User: Which surface of this SRPBCC domain-containing protein from Arthrobacter does the nanobody cover?

Target: MGNISETLYRTLIACPSERVWAELTATGVPRPWMWDSTLSGPLSEGSTYTMAYDGEDLISGTVLAVEQPVRLALTFNPQWNGTVATESPGVLEYTLEHAGEGCELTVRITGLYGASAISVDHDTPGIYAGLKAMLESFPVA

Starting nanobody: QLQLVESGGGLVQAGGSMRLSCAASRNIARDVVGWHRQAPGKQRELVAKIMRDITEYADSVKGRFTISRDNTKNTVYLQMNSLKVEDTAVYYCAAVDARVGETYWGQGTQVTVSS

Advisor: It covers a largely nonpolar patch formed by the target's Pro30, Pro32, Met134 and Phe138, bordered by the charged Arg19, Glu23 and Asp36. Numbering runs sequentially along each chain, not by an antibody scheme. All structures and binding effects here are computed rather than measured.

User: How does the nanobody swap p.Lys49Glu compare with the start?

Advisor: It is predicted to stabilize the complex greatly and becomes the running best. In CDR2, Lys49 hydrogen-bonds to the backbone of the target's Ser137 and Phe138, but lies near its positive Arg19. Glutamate gives up those bonds while still touching Phe138. That ring gains the binder's Met51, Ile54 and Glu56 as neighbours and loses His36 and Leu46. Relief of charge repulsion may help in this setting.

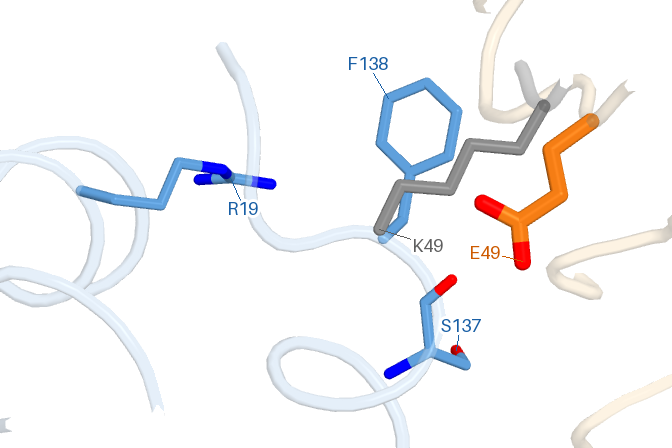
The p.Lys49Glu swap, with the old side chain gray, the new one orange, and target Arg19, Ser137 and Phe138 blue. The close-ups each come from a single predicted structure, whose polar contacts are dashed; a bond that most other predictions lack is treated as absent in the text.

User: What does p.Gly101Ile do on top of that?

Advisor: This mutant comes out far behind in the prediction. Gly101 in CDR3 only grazes the target's helix at Gly130 and Ala133. With isoleucine, the nanobody cannot be placed reliably, so contacts offer no explanation.

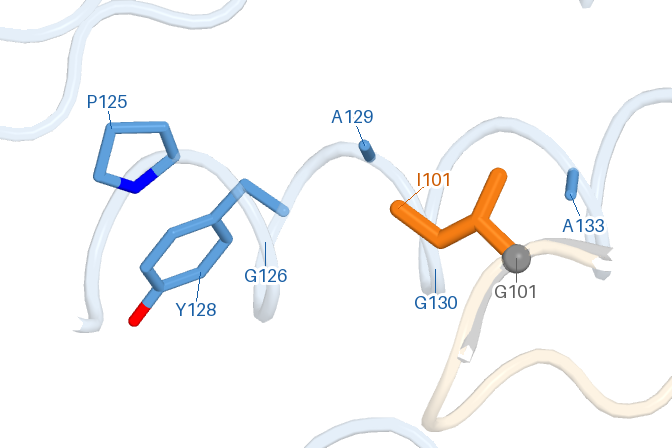
The p.Gly101Ile swap, overlaid on the earlier pose, near target Ala129, Gly130 and Ala133.

User: And p.Arg30Phe, p.Glu49Ala and p.Arg99Tyr together?

Advisor: Predicted binding is much weaker. Arg30 in CDR1 and Arg99 in CDR3 each form a salt bridge with the target's Asp36, which neutral aromatic rings cannot replace, and alanine offers target Phe138 less surface than Glu49 does. The mutant's placement is uncertain, and no single swap can be blamed.

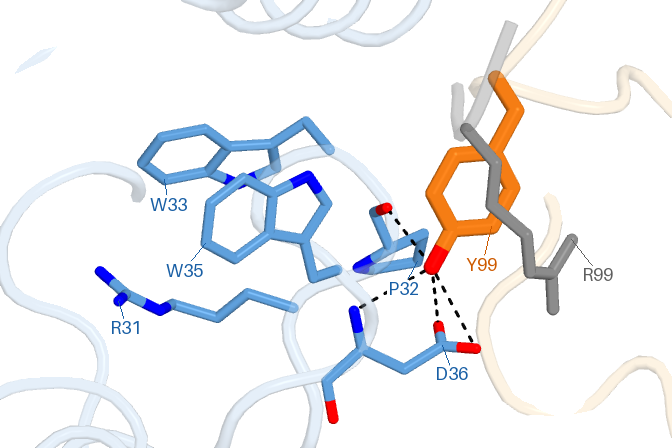
The p.Arg99Tyr swap beside target Pro32, Trp33 and Asp36.

User: What about p.Met51Leu?

Advisor: The prediction is essentially unchanged, so the running best keeps methionine. Either side chain at this CDR2 position rests against the target's Met134 and Phe138, as suits nonpolar residues of similar size.

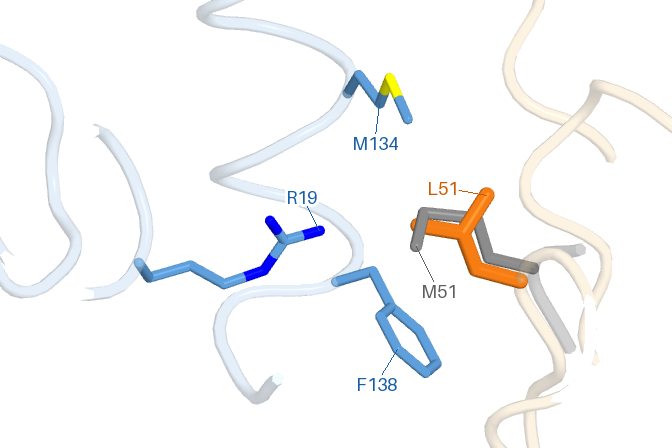
The p.Met51Leu swap with target Arg19, Met134 and Phe138.

User: How do p.Arg30Tyr, p.Ile54Phe and p.Gly101Leu fare?

Advisor: They are predicted to destabilize the complex strongly. Tyr30 stays against the target's Pro30 and Pro32 but lacks the salt bridge to Asp36. Phe54 in CDR2 retains target Phe138 and loses Ala141. Leu101 reaches target Ala129 and Gly130, while the binder's Ala98 parts from Met134. The losses may together outweigh the added helix contact.

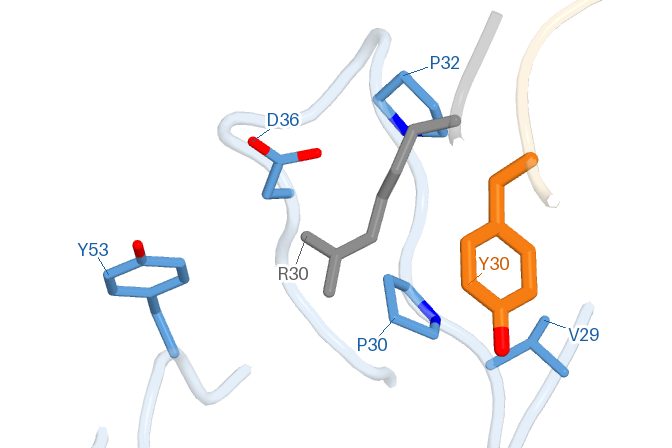
The p.Arg30Tyr swap near target Pro30, Pro32 and Asp36.

User: What happens with p.Arg30Gly, p.Thr55Asn and p.Arg99Lys?

Advisor: The prediction puts this mutant far behind, without a dependable structure. Glycine removes a side chain that meets the target's Pro30, Pro32 and Asp36. Lys99 keeps the charge but lacks arginine's flat, forked tip, which pairs well with aspartate. Thr55 in CDR2 only skims target Phe138 beforehand. A poorer hold around Asp36 is one possible cause.

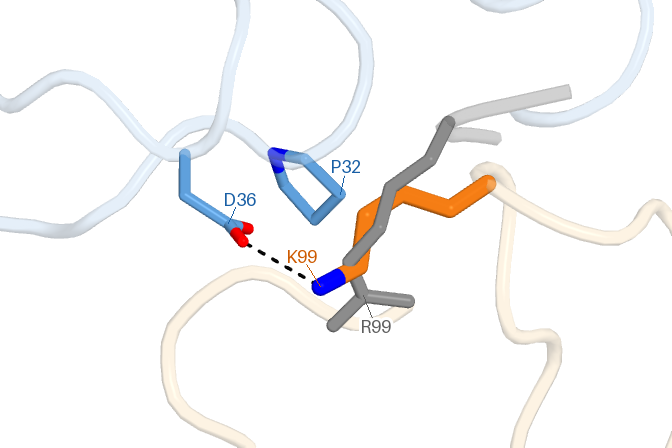
The p.Arg99Lys swap beside target Pro32 and Asp36.

User: And p.Val32Met alone?

Advisor: It is predicted to bind much more weakly. Val32 in CDR1 nestles against the target's Met134, Ser137 and Phe138. A longer side chain may not fit there, though the mutant's geometry is too uncertain to confirm crowding.

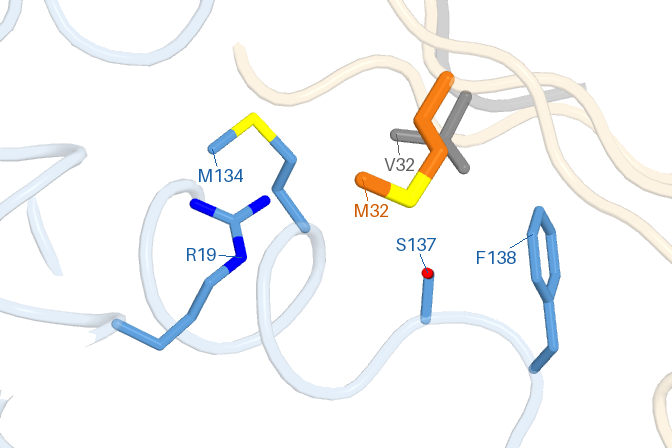
The p.Val32Met swap with target Met134, Ser137 and Phe138.

User: What of p.Arg30Trp, p.Glu49His and p.Arg52Lys?

Advisor: A large destabilization is predicted, with no clear binding arrangement. In the running best, Arg52 of CDR2 pairs with the target's Glu23, leans on Val29 and hydrogen-bonds to the Pro30 backbone. Lysine may not manage all of this at once. However, Trp30 also forfeits a bridge to target Asp36, and His49 alters a neighbour of Phe138.

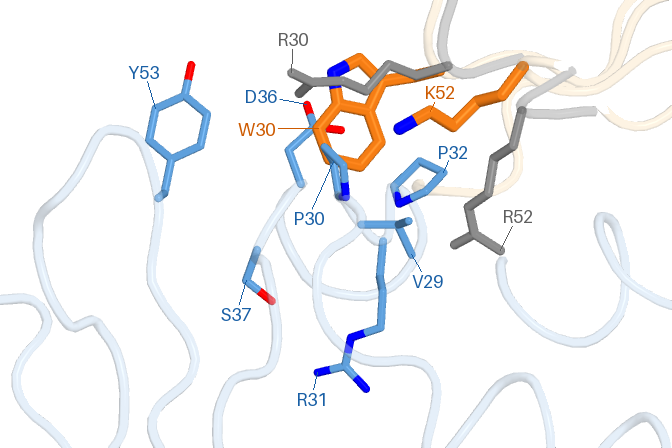
The p.Arg52Lys and p.Arg30Trp swaps, overlaid on the earlier pose, near target Val29, Pro30, Pro32 and Asp36.

User: How about p.Glu49Lys, p.Met51Leu and p.Gly101Ile?

Advisor: This mutant comes out ahead in the prediction, and all three swaps enter the running best. The nanobody shifts, and Lys49 regains its hydrogen bonds to the backbone of target Ser137 and Phe138. Leu51 keeps target Met134 but leaves Phe138, while Ile101 lies along Ala129, Gly130 and Ala133, small helix residues that leave room for a nonpolar side chain. The binder's His36 and Leu46 return to Phe138 as Ile54 and Glu56 withdraw.

Taken singly in earlier comparisons, lysine trails glutamate badly, leucine is neutral and isoleucine is very costly. The swaps therefore seem to depend on one another, perhaps because the shifted position accommodates Ile101.

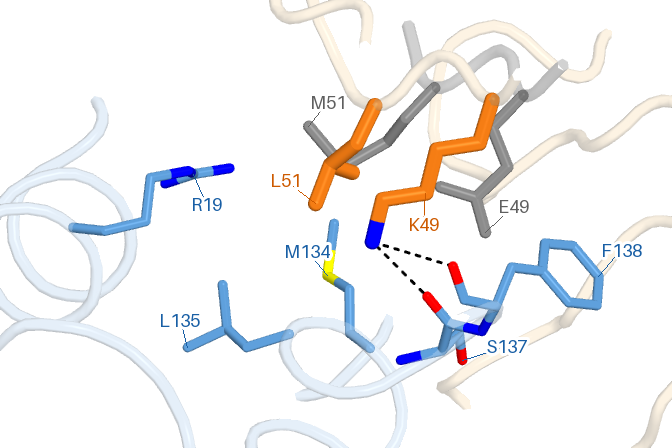
The p.Met51Leu and p.Glu49Lys swaps with target Arg19, Met134, Ser137 and Phe138.

User: From there, what does p.Ile101His do?

Advisor: It sharply weakens predicted binding. Histidine merely brushes the target's Gly130 and Ala133, where isoleucine sits snugly, and the binder's Arg30 loses some contact with Asp36. A polar ring probably suits this nonpolar helix face poorly.

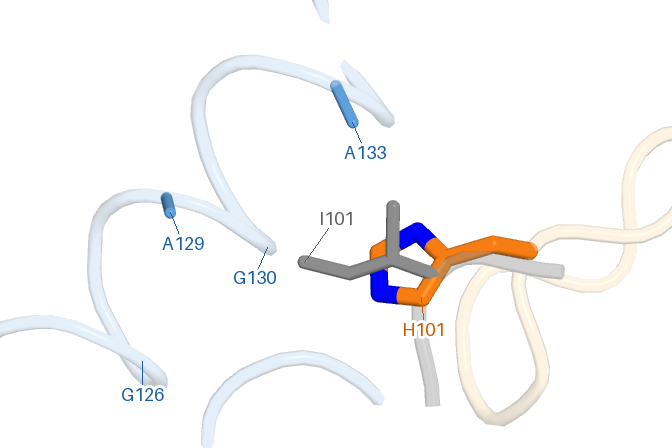
The p.Ile101His swap beside target Ala129, Gly130 and Ala133.

User: And p.Val32Trp, p.Lys49Glu and p.Arg52Ile?

Advisor: The mutant falls far behind in the prediction, and its placement is unresolved. Tryptophan may overfill valine's space by target Met134, and the other swaps remove the groups that bond to the target's backbone and Glu23. Glu49's earlier advantage is evidently no guarantee in different company.

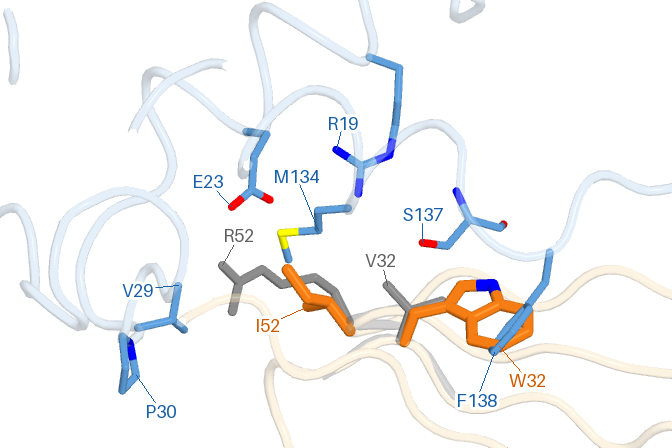
The p.Arg52Ile and p.Val32Trp swaps, overlaid on the earlier pose, near target Glu23, Val29, Met134 and Phe138.

User: What comes of p.Arg52Lys, p.Ala58Asp and p.Ala95Pro?

Advisor: They are predicted to destabilize the complex severely. Ala58 in CDR2 and Ala95 in CDR3 have only marginal contact with target Val140 and Phe138, respectively. Proline could distort the backbone, and lysine could loosen the link to target Glu23, but no trustworthy structure settles this.

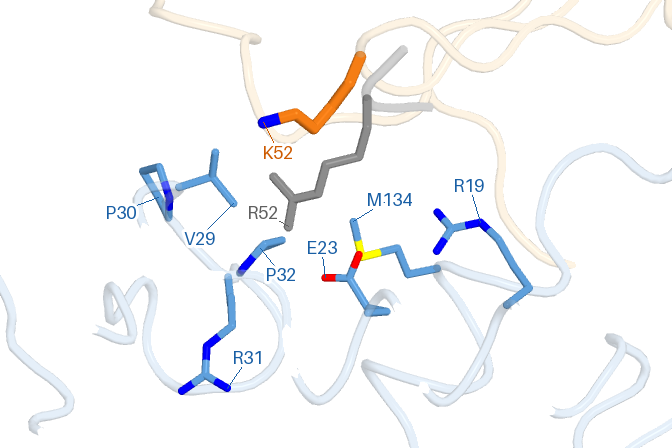
The p.Arg52Lys swap, overlaid on the earlier pose, with target Glu23, Val29 and Pro30.

User: How do p.Ala98Thr, p.Ile101Asn and p.Thr103Met compare?

Advisor: Much weaker binding is predicted. The original CDR3 residues all meet nonpolar parts of the target: Ala98 at Pro32 and Met134, Ile101 at the helix, and Thr103 at Phe138. Added polarity or bulk may disturb that fit, although the new contacts cannot be assigned.

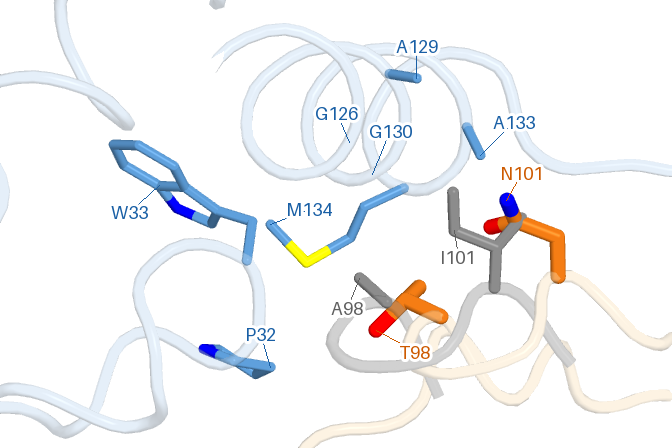
The p.Ala98Thr and p.Ile101Asn swaps near target Pro32, Gly130, Ala133 and Met134.

User: What about p.Leu51Pro, p.Ile54Leu and p.Tyr57His?

Advisor: This CDR2 mutant lands far behind in the prediction, with no settled orientation. Leu51 rests on the target's Met134, whereas Ile54 and Tyr57 hardly reach its Arg19 and Val140. Proline, unlike leucine or methionine, constrains the backbone and might reshape the loop, but its effect is not isolated.

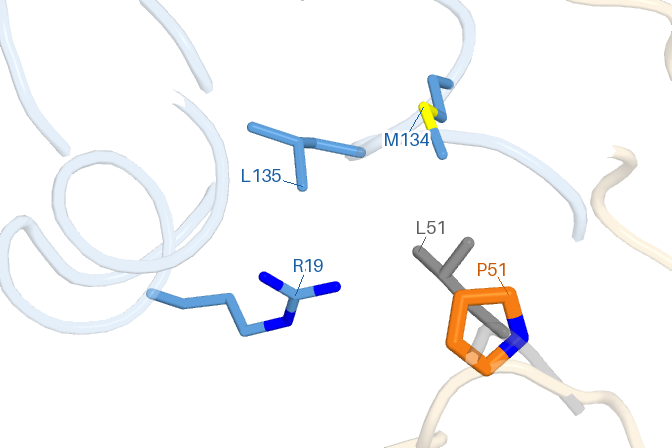
The p.Leu51Pro swap, overlaid on the earlier pose, beside target Arg19, Met134 and Leu135.

User: And p.Val33Tyr, p.Arg52Tyr and p.Val96Thr?

Advisor: The complex is predicted to be far less stable. Tyr52 cannot form arginine's salt bridge with target Glu23. Thr96 in CDR3 adds a hydroxyl where valine meets target Ser137 and Phe138, and Tyr33 adds bulk to CDR1 at the fringe of Phe138. Any of these could matter, since the mutant has no reliable docked structure.

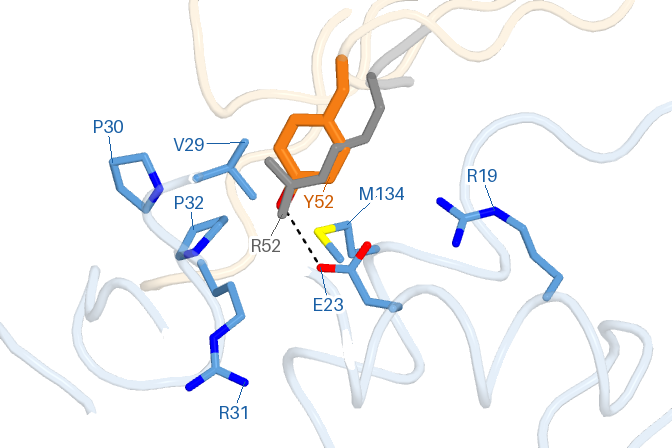
The p.Arg52Tyr swap with target Glu23, Val29 and Pro30.

User: What do p.Arg30Thr, p.Val96Leu and p.Ile101Val do?

Advisor: This mutant is predicted to bind more tightly and becomes the running best. Thr30 keeps the target's Pro30 and Pro32 but gives up Asp36, against which the binder's Arg99 now sits more closely. Leu96 holds target Ser137 and Phe138 and extends to Ala133, while the shorter Val101 retains only Ala133. The binder's Leu51 also gains target Leu135. Better nonpolar filling may offset the lost salt bridge, though no swap can take the credit alone.

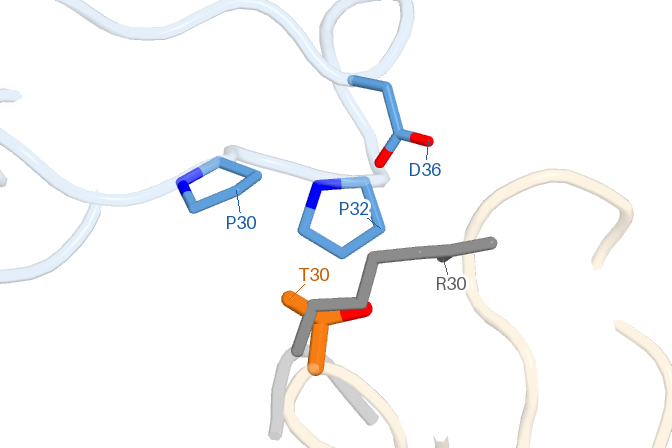
The p.Arg30Thr swap beside target Pro30, Pro32 and Asp36.

User: Which variant ranks highest overall?

Advisor: That one, which comes out far ahead of the start in the prediction, with a confidently modelled interface. It carries p.Arg30Thr, p.Met51Leu, p.Val96Leu and p.Gly101Val, with position 49 back at lysine.

Its sequence: QLQLVESGGGLVQAGGSMRLSCAASRNIATDVVGWHRQAPGKQRELVAKILRDITEYADSVKGRFTISRDNTKNTVYLQMNSLKVEDTAVYYCAALDARVVETYWGQGTQVTVSS

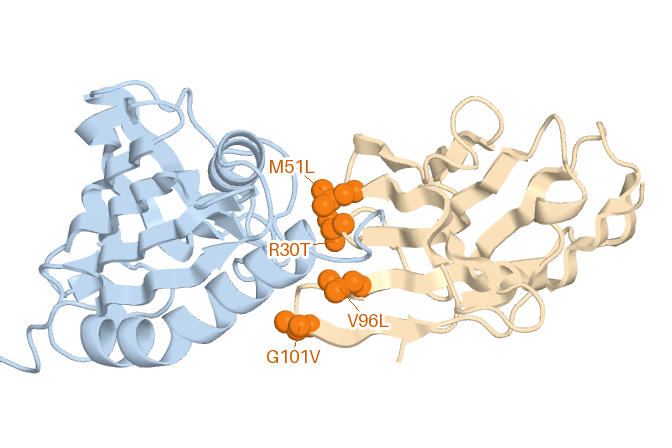
The whole final complex, target pale blue and binder pale orange, with side chains that differ from the start as orange spheres.

User: So what does this target want from a binder?

Advisor: The predictions favor a close, mostly nonpolar fit from the target's Ala133 to Phe138. The binder's Val32, Leu51, Leu96 and Ala98 supply it, with His36, Leu46, Ala94 and Thr103 also surrounding Phe138. At the rim, they favor binder Arg52 facing Glu23, Arg99 facing Asp36 and Glu56 facing Arg19, although those arginines change only alongside other swaps and Glu56 is never varied. Binder position 30 can do without a charge, at least as threonine in the top design.

Binder positions 49 and 101 depend on context. Glutamate is favored at 49 in the starting background, but the highest-ranked designs combine Lys49 and its backbone hydrogen bonds with Leu51 and isoleucine or valine at 101.

The predictions argue against a longer side chain at 32 and histidine at 101. Less certainly, because the evidence comes from combined swaps, they disfavor replacing Arg52 or Arg99 and putting proline at 51 or 95.